# Editing a nanobody against nucleoid-associated protein SAMN02910456_02322

The target is nucleoid-associated protein SAMN02910456_02322 from Eubacteriales, possibly a single domain of it: MGKNFRGGYGNMGGMGNMGNLMAQAQKMQKQLEITQQEIKELRIEGTAGGGQVKIILGGDHKIYNMEIAKEVIDPEDPEMLADLITAAYNQASEALEAESTERMNKVTGGVKMPF

The starting nanobody, numbered sequentially rather than by an antibody scheme: EVQLVESGGGLVQPGGSLRLSCAASGRNFSTLTMAWYRQAPGKGRELVAGISSGGNTKYADSVKGRFTISRDNAKNTLYLQMNSLRPEDTAVYYCAAAVIIALSDDIFRPEYFPYWGQGTLVTVSS

Modelled complex:
């Protein structure tokens, strides 16, 4: 007679239920970490002035590129250029925030799958 | 994380052909913007060809009509078919990938790509 622990559903049921909850929590935590890293690696374009200012924002909040058309560079009106840069950055930042929220919601929605 | 591994480089005669492959591992291959870059000795890295997640392509003028970029989402693989090869095509060829959300078509600058392969050497010489 070998160890009967293999056939003991009653004993395994209690431990299996707690172990299953732990495994689900660890899976969600790992998925959150993966998703956060993927968000950092996003690249989001923001533009202003009909494309005369273009910014590439990373999900890590760094600016990876900025292009400024010569036509908007006016030494007598630096506030116009500053406003265009601000608008391009804010457009990219808002799009990044929306994409980040969507991706994070997919992770939490996966945990709510029974409902 | 996306990991990229290039293959298919080698020595070929002028006028010959090679097909480069870039095997991607990681998630969501179909959402990637991907590109081939090359770097000749002593030169900067330059775009050869790019393909968006939607399948739109861009080619450097020096390779138009000779090179074709393609992707196979079922195999998670990017390809570069190189025909009518010339000695000036000699370089290390790199695969690059990113998730890019953009309104414009000018999305193939190397600064935009967080993921790069190790490169594969192509030598065109008689």
């Amino acid at each position: 007679m070998g160890k009967n622990f293999r056939g003991g559903y009653g004993n395994m049921g209690g431990m299996g239920n707690m172990g299953n909850l732990m495994a689900q929590a660890q899976k969600m935590q790992k998925q959150l970490e993966i998703t956060q890293q993927e968000i950092k690696e996003l690249r989001i374009e923001g533009t202003a002035g009909g494309g005369q200012v273009k910014i590439i924002l990373g999900g890590d909040h760094k600016i990876y590129n900025m292009e400024i058309a010569k036509e908007v560079i006016d030494p007598e009106d630096p506030e116009m250029l500053a406003d265009l840069i601000t608008a391009a950055y804010n457009q990219a930042s808002e799009a990044l925030e929306a994409e980040s929220t969507e991706r994070m919601n997919k992770v939490t929605g996966g945990v709510k799958m029974p409902f | 994380e996306v990991q990229l591994v290039e293959s298919g480089g080698g020595l070929v005669q002028p006028g010959g052909s090679l097909r480069l492959s870039c095997a991607a591992s990681g998630r969501n291959f179909s959402t990637l913007t991907m590109a081939w870059y090359r770097q000749a000795p002593g030169k900067g890295r330059e775009l050869v060809a790019g393909i968006s997640s939607g399948g739109n392509t861009k080619y450097a003028d020096s390779v138009k009509g000779r090179f074709t970029i393609s992707r196979d989402n079922a195999k998670n693989t990017l390809y570069l078919q190189m025909n009518s090869l010339r000695p000036e095509d000699t370089a290390v060829y790199y695969c690059a990938a990113a998730v890019i959300i953009a309104l414009s078509d000018d999305i193939f600058r190397p600064e935009y790509f967080p993921y790069w392969g190790q490169g594969t050497l192509v030598t065109v010489s008689s």

Every structure here, and every gain, loss or tie in binding, is computed rather than measured.

## Glu111Asp

Carrying Glu111Asp, the binder is predicted to bind more weakly than the starting design. Glu111, in the binder's CDR3 loop, only grazes target Arg43 and Tyr64. Aspartate keeps the charge on a shorter side chain, yet the candidate has no reliable bound structure. Such faint contacts don't explain the loss, and the edit is dropped.

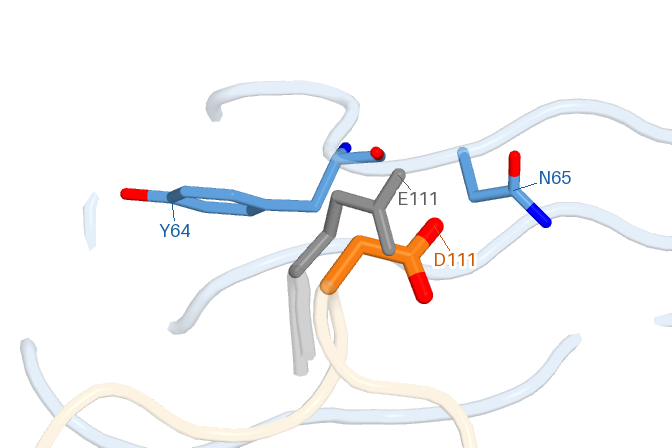
Glu111Asp, with the old side chain in gray, the new one in orange, and target Tyr64 and Asn65 in blue. Here and below, any dashes link polar atoms that lie close in one sampled model; the text follows the consensus of the predictions, so the two can differ.

## Ile101Gln and Asp106Tyr

Ile101Gln and Asp106Tyr, placed in the starting design, shift predicted binding unfavorably. In CDR3, Ile101 pairs its backbone with that of target Arg43 and Glu45 and rests against target Ile44 and Glu99. Binder Asp106 forms a salt bridge with target Lys54, though it also lies near the like-charged target Glu67.

The candidate cannot be placed with confidence. Poorer hydrophobic packing or the missing charge could be responsible, and neither edit is kept.

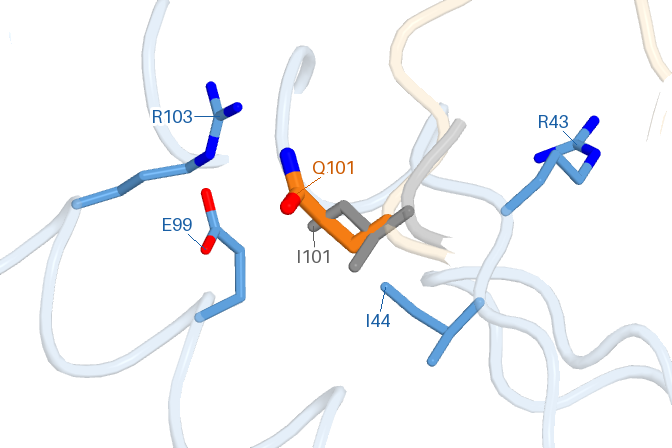
Ile101Gln with target Arg43, Ile44, Glu99 and Arg103.

## Arg27Ile and Glu111Val

The binder receives Arg27Ile in CDR1 and Glu111Val in CDR3. The predicted outcome is essentially no change. Arg27 brushes target Glu38, while isoleucine finds no lasting partner. Val111 skims target Arg43 and Tyr64 as glutamate does, and binder Tyr112 gains a backbone hydrogen bond to target Arg43. Neither charge appears essential at this stage, and the starting design stays.

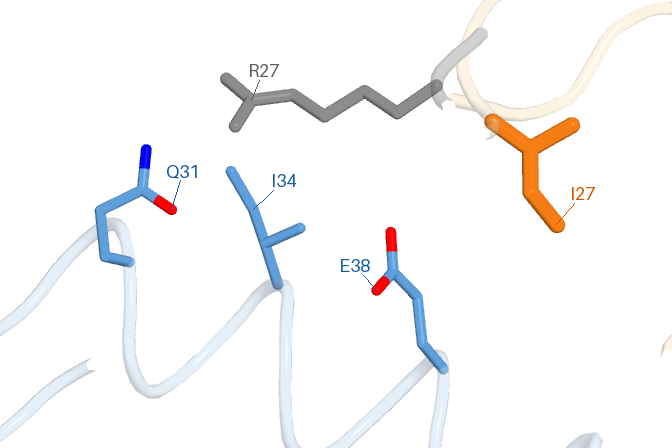
Arg27Ile with target Gln31, Ile34 and Glu38.

## Asp106Thr and Tyr112Trp

Asp106Thr with Tyr112Trp seems to hurt predicted binding. Tyr112, in CDR3, lies against the target's strand residues Ile56 and Asn65 and hydrogen bonds to the latter. Tryptophan is bulkier and lacks the hydroxyl, while threonine cannot replace Asp106's salt bridge to target Lys54. Either could matter, but there is no dependable pose to inspect. Both edits are discarded.

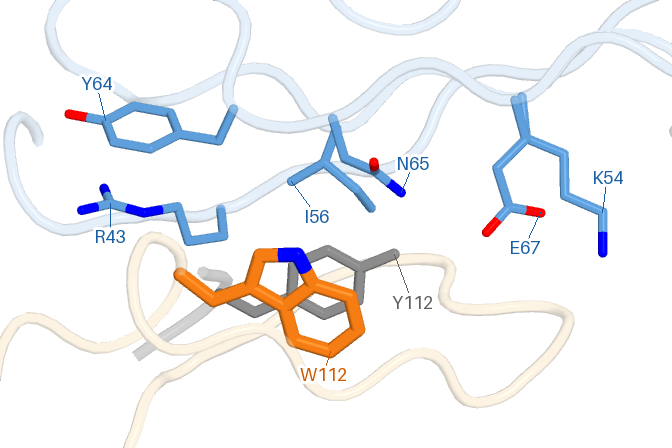
Tyr112Trp with target residues including Ile56, Tyr64 and Asn65.

## Leu103Phe and Ser104Gly

With Leu103Phe and Ser104Gly, the modelled interaction is weaker than that of the best design so far. Both original CDR3 residues make backbone hydrogen bonds to target Glu45, and the serine also bonds to it through its side chain. Glycine removes that hydroxyl and may loosen the loop, while phenylalanine adds bulk. No convincing complex emerges, and the pair is set aside.

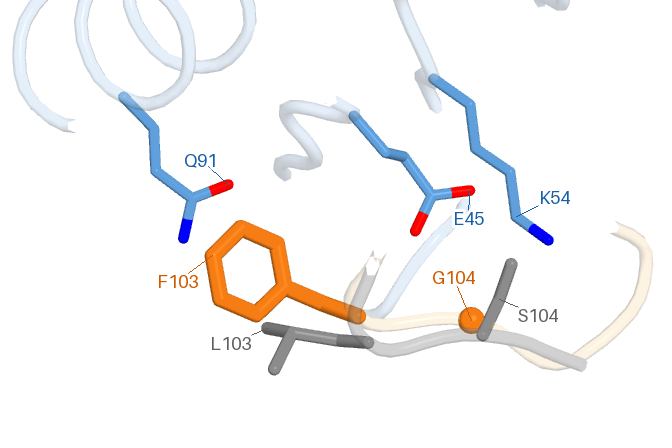
Leu103Phe and Ser104Gly with target Glu45, Lys54 and Gln91.

## Ser104Met and Asp106Glu

Putting Ser104Met and Asp106Glu into the best design so far moves computed binding downward. Methionine cannot reproduce serine's side-chain hydrogen bond to target Glu45. Glutamate extends the negative charge, which might suit target Lys54 less well or approach target Glu67. The candidate's placement is too uncertain to tell, and neither edit stays.

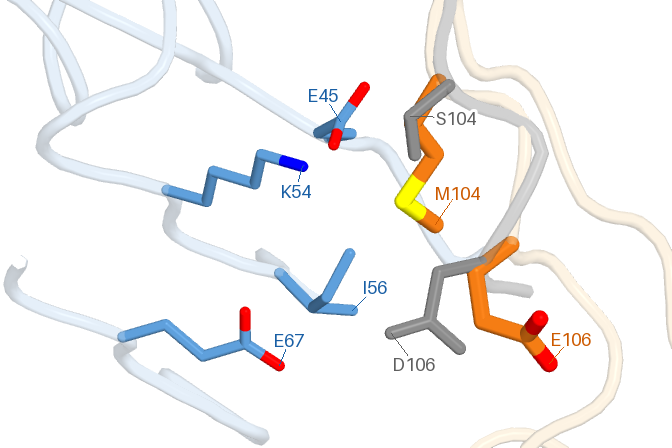
Ser104Met and Asp106Glu with target Glu45, Lys54, Ile56 and Glu67.

## Arg27Trp and Tyr112Gln

This candidate takes Arg27Trp and Tyr112Gln. The result is a decline in predicted binding, with no trustworthy pose. Glutamine can hydrogen bond but lacks the ring that Tyr112 lays against target Ile56 and Asn65. Since binder Arg27 hardly reaches target Glu38, the lost tyrosine is the likelier cause, although the bulky tryptophan could contribute. The starting design remains in place.

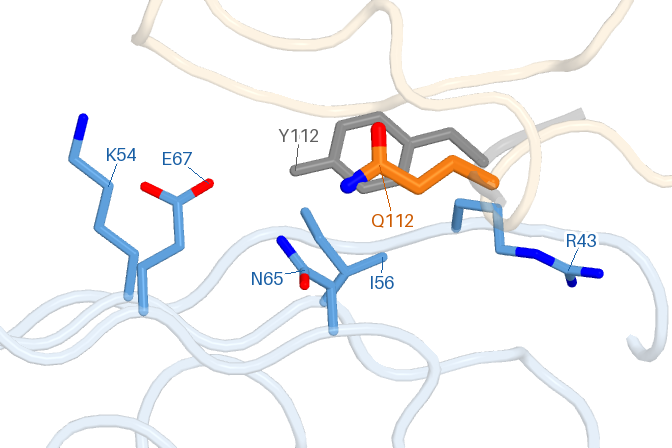
Tyr112Gln with target residues including Arg43, Ile56 and Asn65.

## Pro114Val

Pro114Val seems to help predicted binding a great deal. The CDR3 proline sits against target Arg43, and valine keeps that contact while also reaching target Glu41, at the end of a helix. The branched side chain may cover this surface better, and removing proline's ring may let the backbone settle more comfortably. This candidate becomes the best design so far.

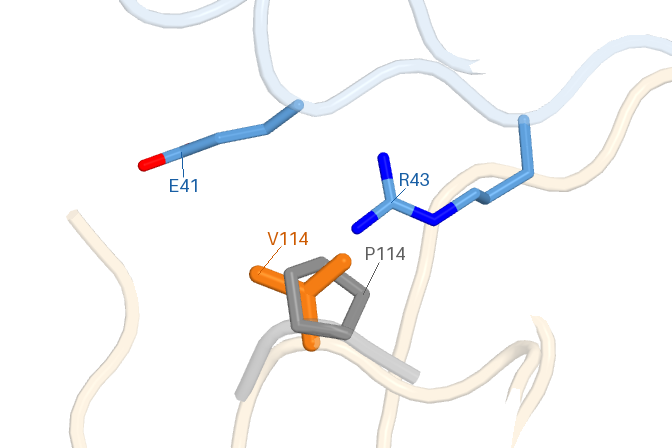
Pro114Val with target Glu41 and Arg43.

## Ile100Tyr and Ile101Gln

Carrying Ile100Tyr and Ile101Gln, the binder forms a far weaker predicted interaction than the Val114 design. Binder Ile100 makes only glancing contact with target Arg43, whereas Ile101 pairs with the target strand and nestles against target Ile44 and Glu99. The candidate has no well-defined bound position. Suspicion falls on the polar Gln101, but it again comes with a second edit, and both are dropped.

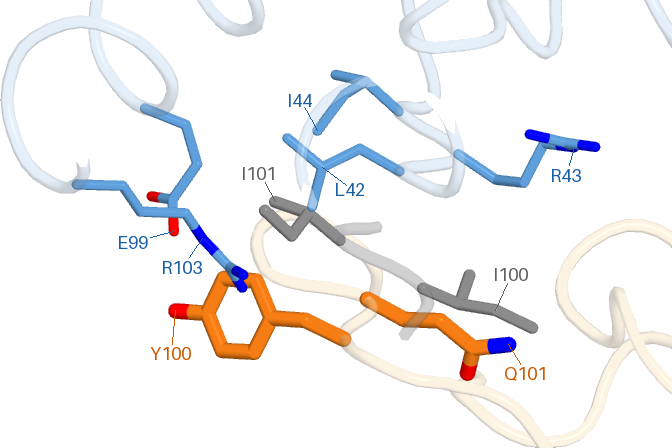
Ile100Tyr and Ile101Gln with target Leu42, Arg43, Ile44, Glu99 and Arg103.

## Ile101Glu

Ile101Glu, placed alone in the best design so far, shifts predicted binding sharply for the worse. It puts a negative charge where isoleucine meets the hydrophobic Ile44 and acidic Glu99 of the target. Lost packing and repulsion are plausible causes, though no reliable structure shows them. Together with the glutamine candidates, this suggests that the position needs a nonpolar side chain. Ile101 stays.

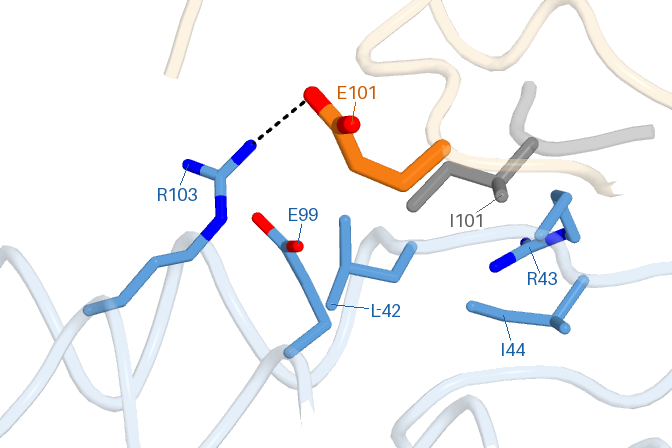
Ile101Glu with target Leu42, Arg43, Ile44, Glu99 and Arg103.

## Val99Leu and Arg109Gln

The binder's CDR3 receives Val99Leu and Arg109Gln. The outcome is a steep decline in computed binding. Val99 leans on target Leu42 and pairs backbones with target Arg43, while Arg109 lies against target Glu67 in a salt bridge. Leucine may fit poorly, and glutamine gives up the charge. With no credible pose, the effects cannot be separated, and both edits are left behind.

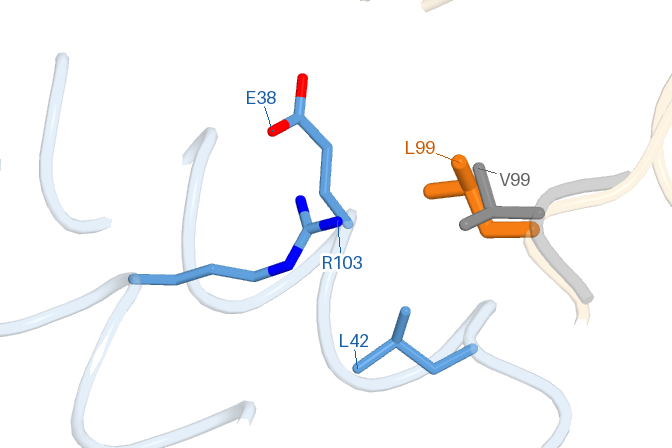
Val99Leu with target Glu38, Leu42 and Arg103.

## Leu103Thr and Tyr115Lys

Leu103Thr with Tyr115Lys appears to help modelled binding. At the end of CDR3, Tyr115 touches and hydrogen bonds to target Glu41, and lysine replaces this with a salt bridge. Binder Thr103 keeps leucine's backbone hydrogen bond to target Glu45, and binder Glu1 no longer sits near the like-charged target Glu41.

Better charge matching is a reasonable explanation, although neither edit is tested alone. Both join Val114 in the best design so far.

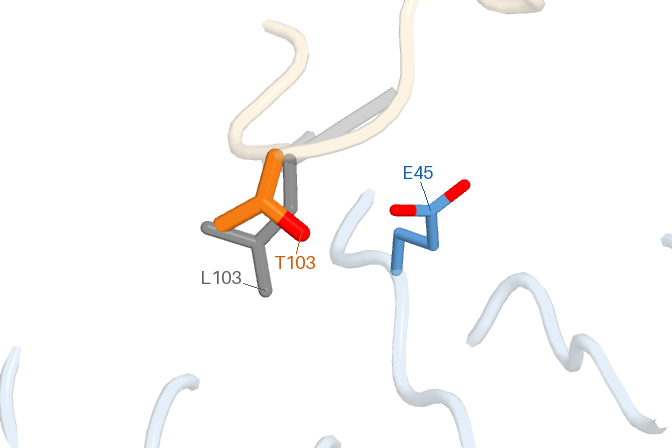
Leu103Thr with target Glu45.

## Gly54Asp and Val99Glu

With Gly54Asp and Val99Glu, the predicted interaction is stronger than that of the best design so far. Binder Glu99 preserves valine's contact with target Leu42 and its backbone pairing with target Arg43, and adds a salt bridge to Arg103 on a target helix. Binder Asn28 also gains a hydrogen bond to target Glu38.

Position 54, in CDR2, has no persistent target contact before or after. The contacts therefore point to the new glutamate, without excluding an indirect role for Asp54. Both edits carry forward.

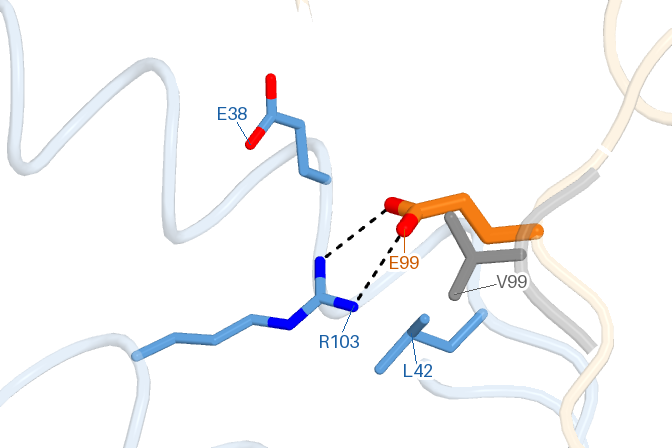
Val99Glu with target Glu38, Leu42 and Arg103.

## Arg109Ser and Lys115Ile

Introducing Arg109Ser and Lys115Ile shifts predicted binding very unfavorably. By now binder Arg109 rests against target Asn65, and the short serine holds no steady contact. Isoleucine gives up Lys115's salt bridge and scarcely meets target Glu41. Binder Arg27 also loses contacts it has acquired with target Ile34 and Thr35. Removing positive charge near an acidic surface may be the problem, and the pair is rejected.

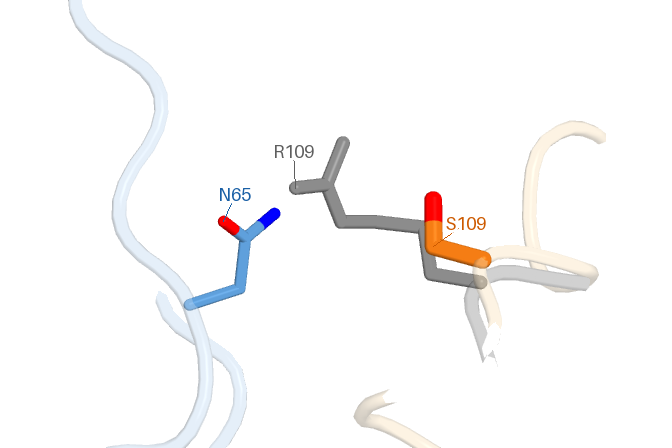
Arg109Ser with target Asn65.

## Ser104Glu

The edit here is Ser104Glu, and predicted binding declines. Glutamate lies against target Lys54 and forms a salt bridge with it, but loses serine's hydrogen bonds to target Glu45 and brings a like charge beside that residue. The new attraction apparently fails to cover those costs, so Ser104 stays.

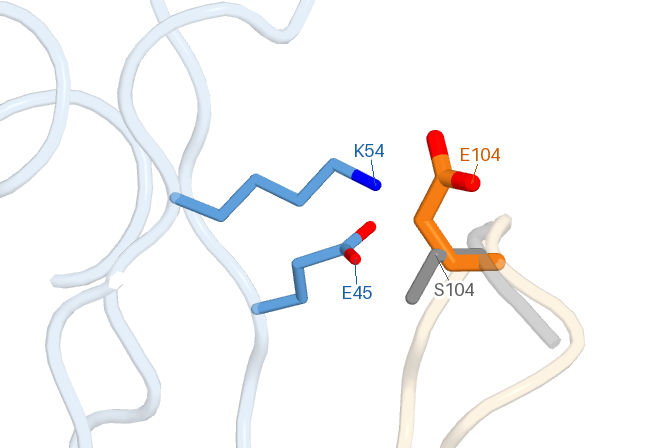
Ser104Glu with target Glu45 and Lys54.

## Glu111Asp, revisited

Glu111Asp now seems not to matter for predicted binding. Both side chains only skim target Arg43 and Tyr64, and the edit is not adopted. The same edit hurts the starting design, so the improved interface may be more tolerant of small disturbances.

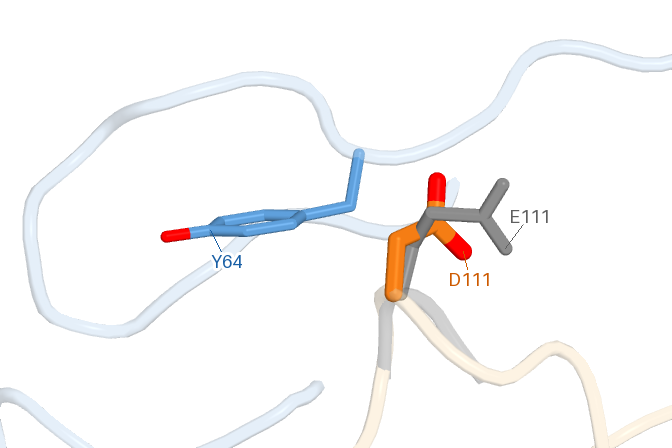
Glu111Asp with target Tyr64.

## What this target wants from a binder

The best design overall carries Gly54Asp, Val99Glu, Leu103Thr, Pro114Val and Tyr115Lys. Its interface is confidently modelled, and its predicted binding is far better than the starting design's.

Its sequence: EVQLVESGGGLVQPGGSLRLSCAASGRNFSTLTMAWYRQAPGKGRELVAGISSDGNTKYADSVKGRFTISRDNAKNTLYLQMNSLRPEDTAVYYCAAAEIIATSDDIFRPEYFVKWGQGTLVTVSS

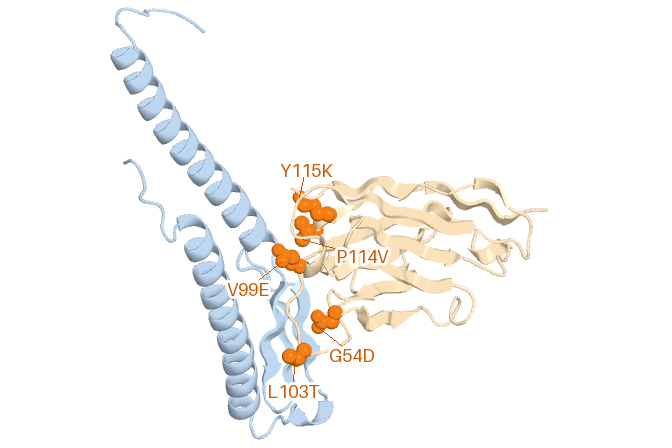
The whole final complex, with the target in pale blue, the binder in pale orange and side chains that differ from the start as orange spheres.

The predictions favor a CDR3 that pairs its backbone with the target strand from Arg43 to Glu45. Along that stretch, they favor a hydrophobic isoleucine at binder position 101 and small hydroxyl-bearing residues at 103 and 104, both of which hydrogen bond to target Glu45 in the final model. Valine at binder position 114 gives the only gain traced to a single edit.

Complementary charges appear useful around this core, with binder Glu99 facing target Arg103 and binder Lys115 facing target Glu41. The predictions also favor keeping binder Tyr112 and Arg109 against target Asn65, though the evidence for all these residues comes from paired edits. In CDR1, Arg27 and Asn28 end up offering polar contacts to the target helix around Glu38, while CDR3 position 111 stays peripheral.

The predictions argue against polar or acidic residues at binder position 101, against replacing Tyr112, and against removing Arg109 and Lys115 together. They also disfavor an acid at binder position 104, where a new salt bridge comes at the price of hydrogen bonds to target Glu45.